The starting design is a 113-residue nanobody (VHH) that sits against the strands and nearby loops of a bacterial CHC2 zinc finger domain-containing protein. Every structure and outcome here is a computer prediction of the interface, and none comes from an experiment. Residues are numbered sequentially along each chain, with no antibody numbering scheme.

Target sequence: KSPIEEIIGEHVQLRNSGGGNLKGICPFHDEKSPSLSVSPPRGLYYCFGCQAGGDVTRFLRDIEHLDFSEAVERLASRANITLR

Starting nanobody: DVQLQASGGGSVQAGGSLRLSCVASQNIDDFIVMGWYRQVPGSQRERVALIFDYLEWYAGSVEGRFTISRDNAKNSIYLQMNNLKPEDSAVYYCRASRGRPYWGQGTQVTVSS

In silico complex, binder last:
Amino acid sequence: KSPIEEIIGEHVQLRNSGGGNLKGICPFHDEKSPSLSVSPPRGLYYCFGCQAGGDVTRFLRDIEHLDFSEAVERLASRANITLR
Amino acid sequence: DVQLQASGGGSVQAGGSLRLSCVASQNIDDFIVMGWYRQVPGSQRERVALIFDYLEWYAGSVEGRFTISRDNAKNSIYLQMNNLKPEDSAVYYCRASRGRPYWGQGTQVTVSS
Repeated sequence: KSPIEEIIGEHVQLRNSGGGNLKGICPFHDEKSPSLSVSPPRGLYYCFGCQAGGDVTRFLRDIEHLDFSEAVERLASRANITLR
Repeated sequence: DVQLQASGGGSVQAGGSLRLSCVASQNIDDFIVMGWYRQVPGSQRERVALIFDYLEWYAGSVEGRFTISRDNAKNSIYLQMNNLKPEDSAVYYCRASRGRPYWGQGTQVTVSS
């Protein structure tokens, strides 16, 4: 799995929507329809409901309320754990 | 630094078609999302159509009549507008985002009955 699929998948139940993209319910606003889209090949996500979007670092910054450096450290720590 | 040049607006009769074009000054693969918004005087800009990767989103009022598309080789997106109605009359704006939004100049679309 790509890093963005793994990380977003810990916060959002993702399902295949065909064509390689994944869908889920956006964690950044209140709605029950799956408006969040994730593109693993591009490493990007976008919510058609609330317009939140970006790369995995932006996702971590927004979901965990981290700054850029903290998000990068979280990703680096995770990569080391994954390689074990 | 990013420039978006929109074109293709004009006047048509109801039921007619127009094709809008938006050319970016950079590789459009660098943007998260691109799309078209429209605005009538006295109202806020409203989303018309968006494209994220290959996924397309449309406002309900235009679904089935408008088609957004992307041509990476020409750094362009397009809006094919079919079966136009007078309520589609507006200034249409191209928008691209990579966290920060960038807007093109508006192009006027006028649909007369």

The binder's CDR2 lies across the site, with F52 resting on the target's S37, S39, L44, Y45, Y46 and F48. Its CDR1 meets the target's R42, L44 and Y46. From the framework, Y37 hydrogen-bonds to the target's Q51 and R47 to the backbone of the target's F48, while R70 lies near the like-charged target R42. In every round, the swaps are made in the binder, starting from the current lead.

The first round pairs D53Y and L55I in CDR2. D53 hydrogen-bonds to the target's S39 and lies against its R42, and L55 touches its N21. Is the binder predicted to be worse after these swaps? Yes, far worse. No reliable bound arrangement emerges, so the new contacts are unknown. Replacing a small acid with a bulky ring beside an arginine is a plausible cause, but the two swaps cannot be separated here.

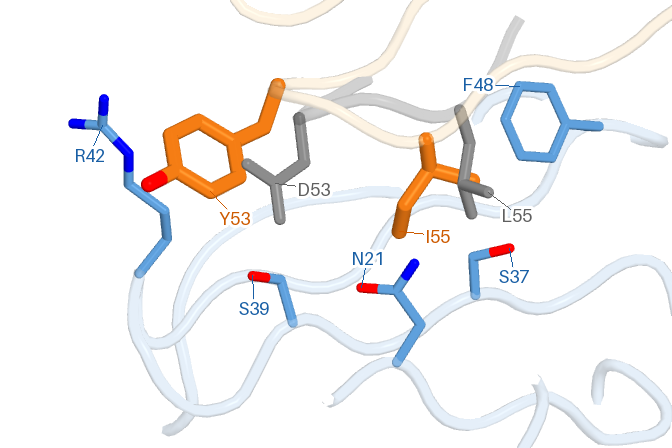
L55I and D53Y near target N21, S39 and R42, with old side chains in gray, new ones in orange and target residues in blue. The close-ups each come from a single predicted structure, whose polar contacts are dashed; the text counts only contacts that most of the models share.

In CDR1, F31 hydrogen-bonds through its backbone to the target's R42, and V33 rests on the target's Y46. Would F31Y with V33Y strengthen the modelled grip? No, it weakens it greatly, and the variant cannot be placed with confidence. Tyrosine may be too large for the space valine fills, though either swap could be responsible.

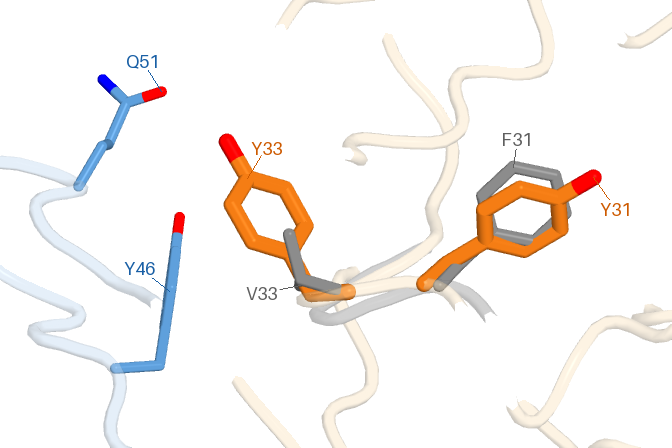
V33Y and F31Y, laid onto the earlier design's pose, with target Y46 and Q51.

The binder's Y54 touches the target's G19 and N21 and hydrogen-bonds to the backbone of its G18 and G19. Is the Y54H variant a stronger or weaker binder in the prediction? Stronger, and it becomes the current lead. H54 keeps the packing on G19 and N21 but loses the hydrogen bonds. A smaller polar ring may sit more comfortably against this glycine-rich stretch, although the contacts alone do not explain the gain.

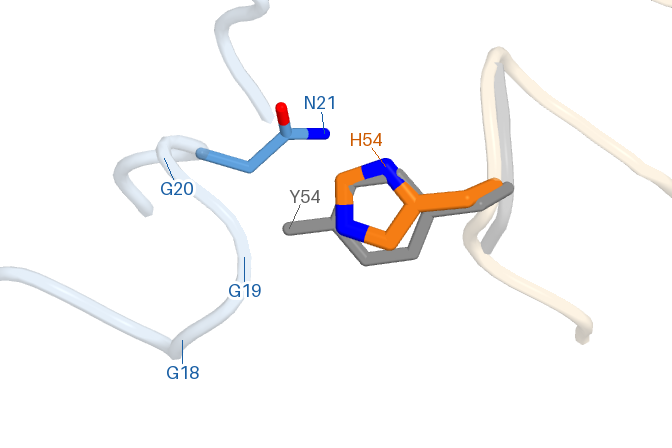
Y54H beside target G18, G19, G20 and N21.

Next come I32L in CDR1 and L55A in CDR2. In the current lead, I32 touches the target's L44 and L55 its N21. Does this version have improved predicted binding? Yes, it improves, and both swaps are carried forward. L32 reaches the target's Y46 and G53 as well as L44, and A55 touches the target's F48 instead of N21. The binder's F52 picks up target V38, while its Y37 loses the bond to target Q51 and its L50 leaves target Y46. Leucine branches farther from the backbone than isoleucine and may cover this patch better, but the gain belongs to the pair.

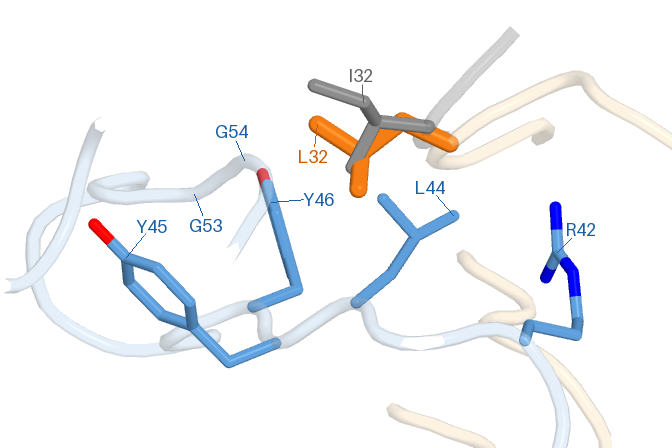
I32L among target R42, L44, Y46, G53 and G54.

The binder's A55 now touches the target's F48, while P101 in CDR3 has no lasting contact with the target. Would ordering A55F with P101V be expected to give a better binder? No, a worse one. F55 spreads over the target's N21, K23, S37, V38 and F48, and V101 stays clear. Meanwhile the binder's F52 loses target V38 and S39, and its H54 loses target G19. The large ring may win its contacts by pushing its neighbors out of place.

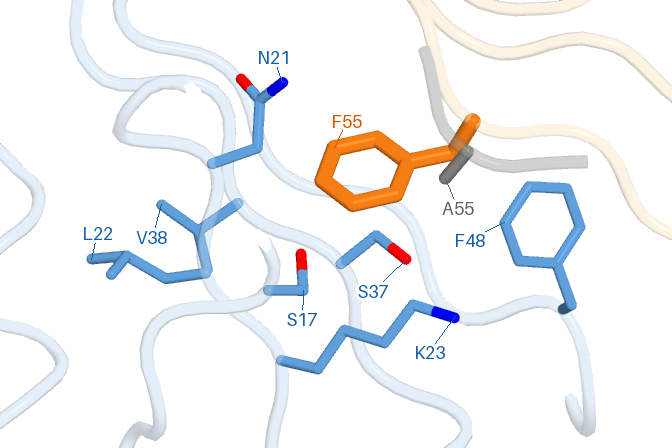
A55F among target N21, K23, S37, V38 and F48.

The next round makes P101V alone, at that same CDR3 position with no steady contact. Is the predicted binding worse than the current lead's? No, it is about the same, and the swap is not kept. Valine engages the target no more than proline does. This points to A55F as the likely cause of the previous loss, despite all that the phenylalanine touches.

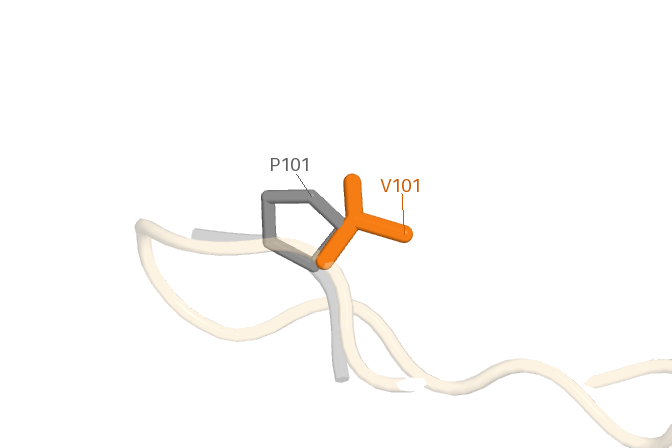
P101V, with no target residue close enough to be drawn.

The binder's F52 lies on the target's S37, V38, S39, L44, Y45, Y46 and F48, and its backbone hydrogen-bonds to target N21. Its neighbor D53 touches and hydrogen-bonds to target S39. Would F52L with D53V tighten the computed grip? No, it loosens it severely, leaving no dependable pose. Leucine lacks the ring's broad, flat face and valine cannot replace the side-chain hydrogen bond, so either loss could matter.

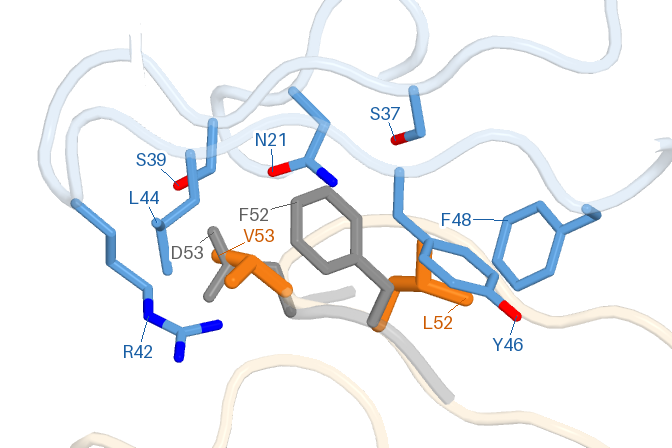
F52L and D53V, laid onto the earlier design's pose, near target S37, S39, R42, Y46 and F48.

L32A and F52W come next. L32 covers the target's L44, Y46 and G53, and F52 fills the middle of the site. Is this variant modelled as stronger or weaker than the current lead? Much weaker, with no trustworthy placement on the target. Alanine probably leaves a gap and tryptophan may overfill the center, but their shares of the loss are unknown.

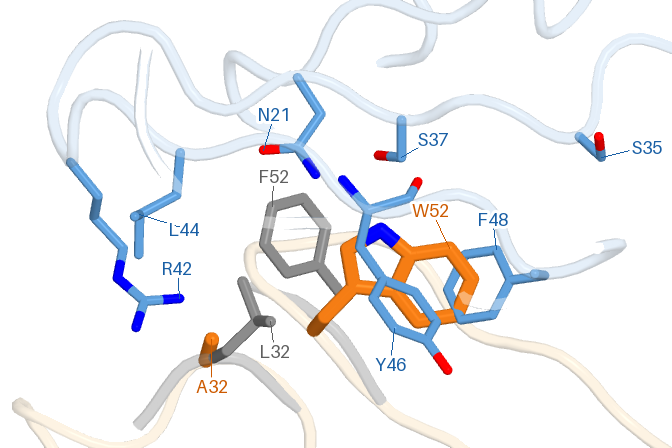
F52W and L32A, laid onto the earlier design's pose, near target S37, L44, Y46 and F48.

In CDR1, the backbone of D29 hydrogen-bonds to the target's R42, and L32 still covers target L44, Y46 and G53. Do D29N and L32F improve predicted binding? No, it declines. N29 keeps the backbone bond, and F32 keeps leucine's partners and adds target G54. The contacts therefore show no clear cause. The ring may fit awkwardly, or losing a negative charge near R42 may be costly.

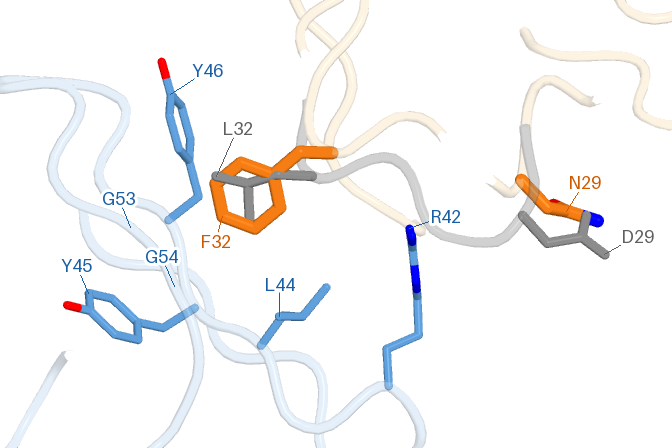
L32F and D29N near target R42, L44, Y46, G53 and G54.

The binder's F31 offers its backbone to target R42, and F52 spans the target's strands from S37 to Y46 and reaches F48. Would F31L with F52M be expected to deliver a better binder? No, a far worse one, whose position on the target is uncertain. Both swaps remove an aromatic ring. Flexible methionine may fill the center poorly, or F31 may be needed to shape CDR1.

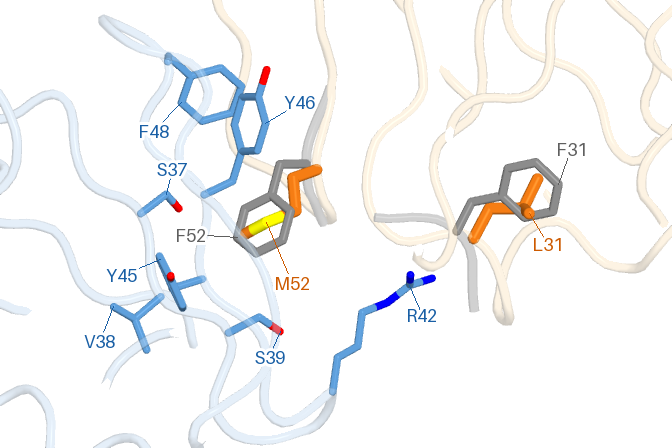
F52M and F31L near target S37, S39, R42, Y46 and F48.

The following round combines L50H and F52L in CDR2. L50 leans on the target's F48, which the central F52 also touches. Is the binder computed to be worse after these swaps? Yes, by a wide margin, and again no convincing pose forms. Polar histidine may suit this aromatic surface badly. Every variant lacking F52 has lost its pose, which suggests that the phenylalanine matters, although each also carries a second swap.

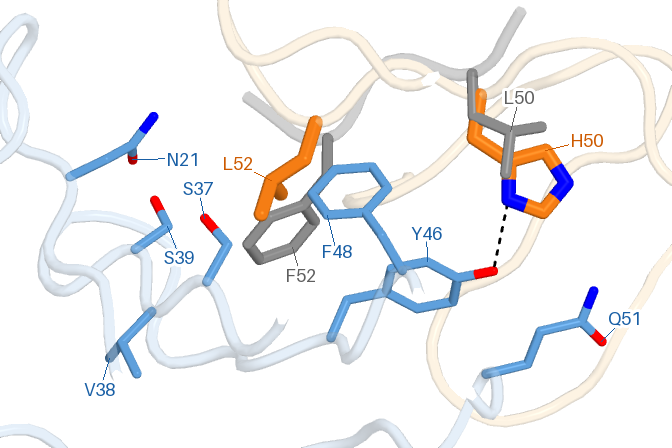
F52L and L50H near target S37, S39, Y46, F48 and Q51.

Farther along CDR2, E56 only grazes the target's F48, and Y58 makes no consistent contact. Would E56T with Y58H strengthen the predicted grip? Yes, it does, and the pair joins the current lead. T56 still just brushes F48 and H58 stays off the target, so the contacts do not account for the improvement. An indirect effect on the loop's shape or charge is possible.

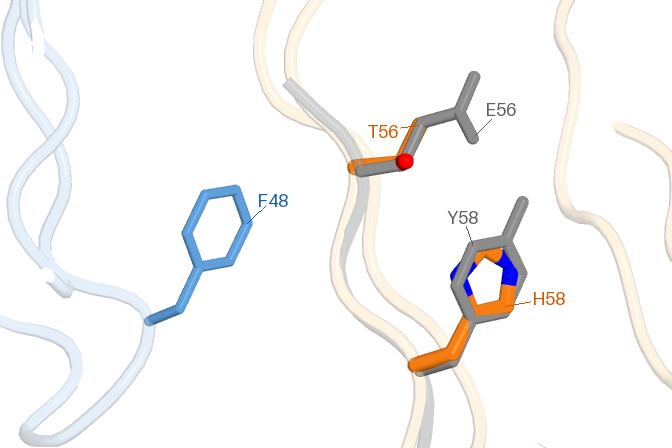
E56T and Y58H with target F48.

The binder's D29 bonds through its backbone to target R42, and its W57 rests on target F48. Is the variant with D29P and W57I predicted to be stronger or weaker? Far weaker. P29 keeps the backbone bond and I57 still touches F48, so the partners are unchanged. Isoleucine offers much less surface than tryptophan, while proline stiffens CDR1 and removes a charge, and either could explain the drop.

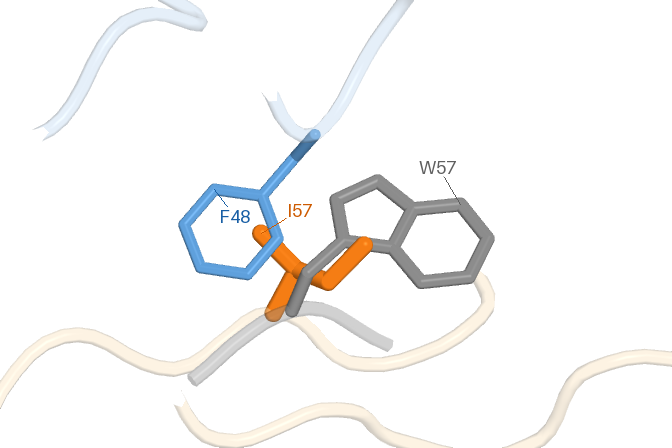
W57I beside target F48.

L50 and A55 in CDR2 both touch the target's F48. Compared with the current lead, does a version with L50I and A55V have improved modelled binding? Yes, it does, and both swaps stay. Each keeps F48, while I50 adds target Y46 and V55 adds target N21. Elsewhere, the binder's L32 gains target G54, its R47 gains target Q51, and its D53 forms a hydrogen bond to target N21. The binder's D29 loses its bond to target R42, F52 leaves target V38, and D53 stops packing on target S39 but keeps that hydrogen bond. Together, the compact branched side chains seem to fill space without the crowding suspected for F55.

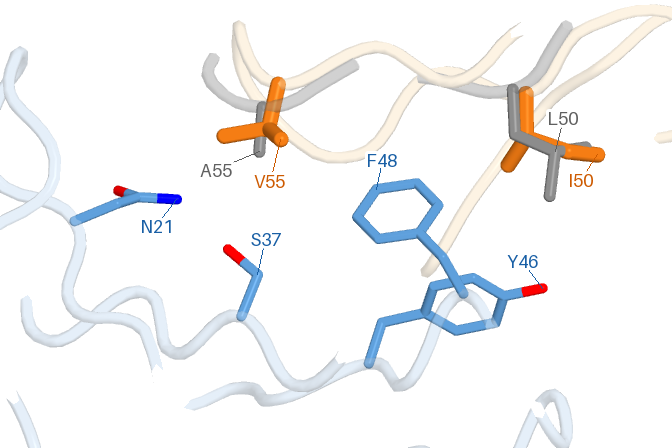
A55V and L50I near target N21, S37, Y46 and F48.

The binder's D53 now hydrogen-bonds to the target's N21 and S39 and lies against its R42, forming a salt bridge. Would D53Y alone be expected to yield a better binder? No, a much worse one. Y53 still touches R42, but the hydrogen bonds and salt bridge are gone, and the return of the binder's D29 backbone bond to R42 does not compensate. This isolated swap suggests that the spot needs aspartate's charge and short polar reach, in line with the earlier pairs that replaced it.

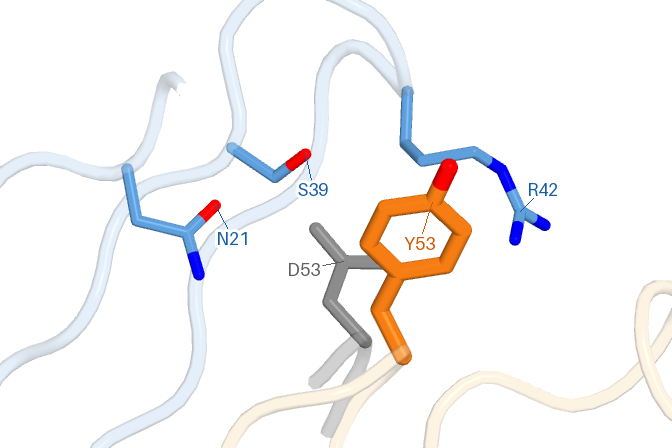
D53Y beside target N21, S39 and R42.

In CDR1, the backbone of F31 still bonds to target R42, while T56 in CDR2 skims target F48. Would F31Y with T56I strengthen the computed grip? No, it weakens it sharply. Y31 keeps the backbone bond, I56 has no stable contact, and the binder's D53 loses its hydrogen bond to target N21. Either swap might shift the loops. All variants replacing F31 fare badly, but none changes it alone.

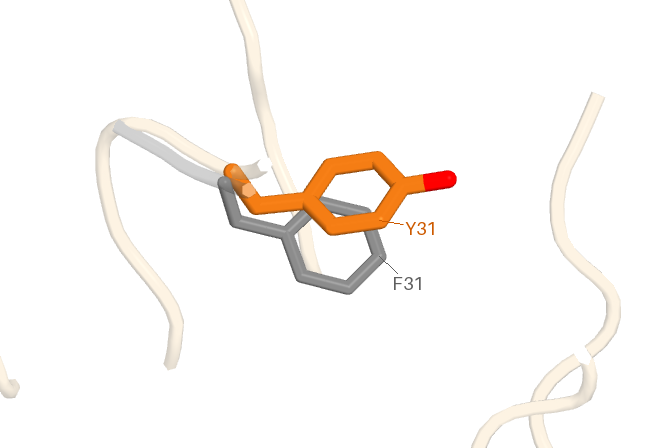
F31Y, with no target residue close enough to be drawn.

The best design overall is the lead formed by adding L50I and A55V. It differs from the start by I32L, L50I, Y54H, L55V, E56T and Y58H, is predicted to bind far better, and has a confidently modelled interface.

Final nanobody: DVQLQASGGGSVQAGGSLRLSCVASQNIDDFLVMGWYRQVPGSQRERVAIIFDHVTWHAGSVEGRFTISRDNAKNSIYLQMNNLKPEDSAVYYCRASRGRPYWGQGTQVTVSS

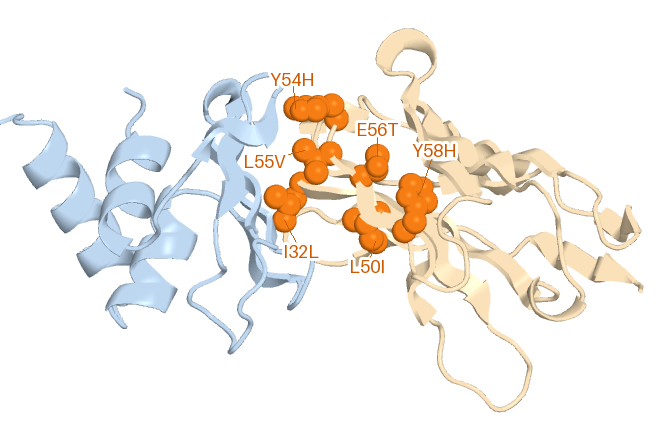
The whole final complex, with the target in pale blue, the binder in pale orange and side chains that differ from the start as orange spheres.

For this target, the predictions favor a binder with phenylalanine at 52, lying across the target's strands between S39, L44, Y46 and F48, and aspartate at 53 to meet the target's N21, S39 and R42. Around that center they favor modest aliphatic side chains: L32 on target L44, G53 and G54, V33 on target Y46, I50 on target Y46 and F48, and V55 on target N21 and F48. Histidine is preferred to tyrosine at binder position 54, beside the target's glycines. The binder's F31 and W57 are worth retaining, as is its R47, which bonds to the backbone of target F48. Its T56 and H58 help as a pair for reasons the contacts leave open, and valine at 101 makes no evident difference.

The predictions argue most directly against tyrosine at binder position 53 and phenylalanine at 55. From paired swaps only, they also caution against replacing the binder's F31, F52, W57 or D29, putting large rings at 32 or 33, shrinking 32 to alanine, or placing histidine at 50. Matching size and charge appears to count for more here than touching additional target residues.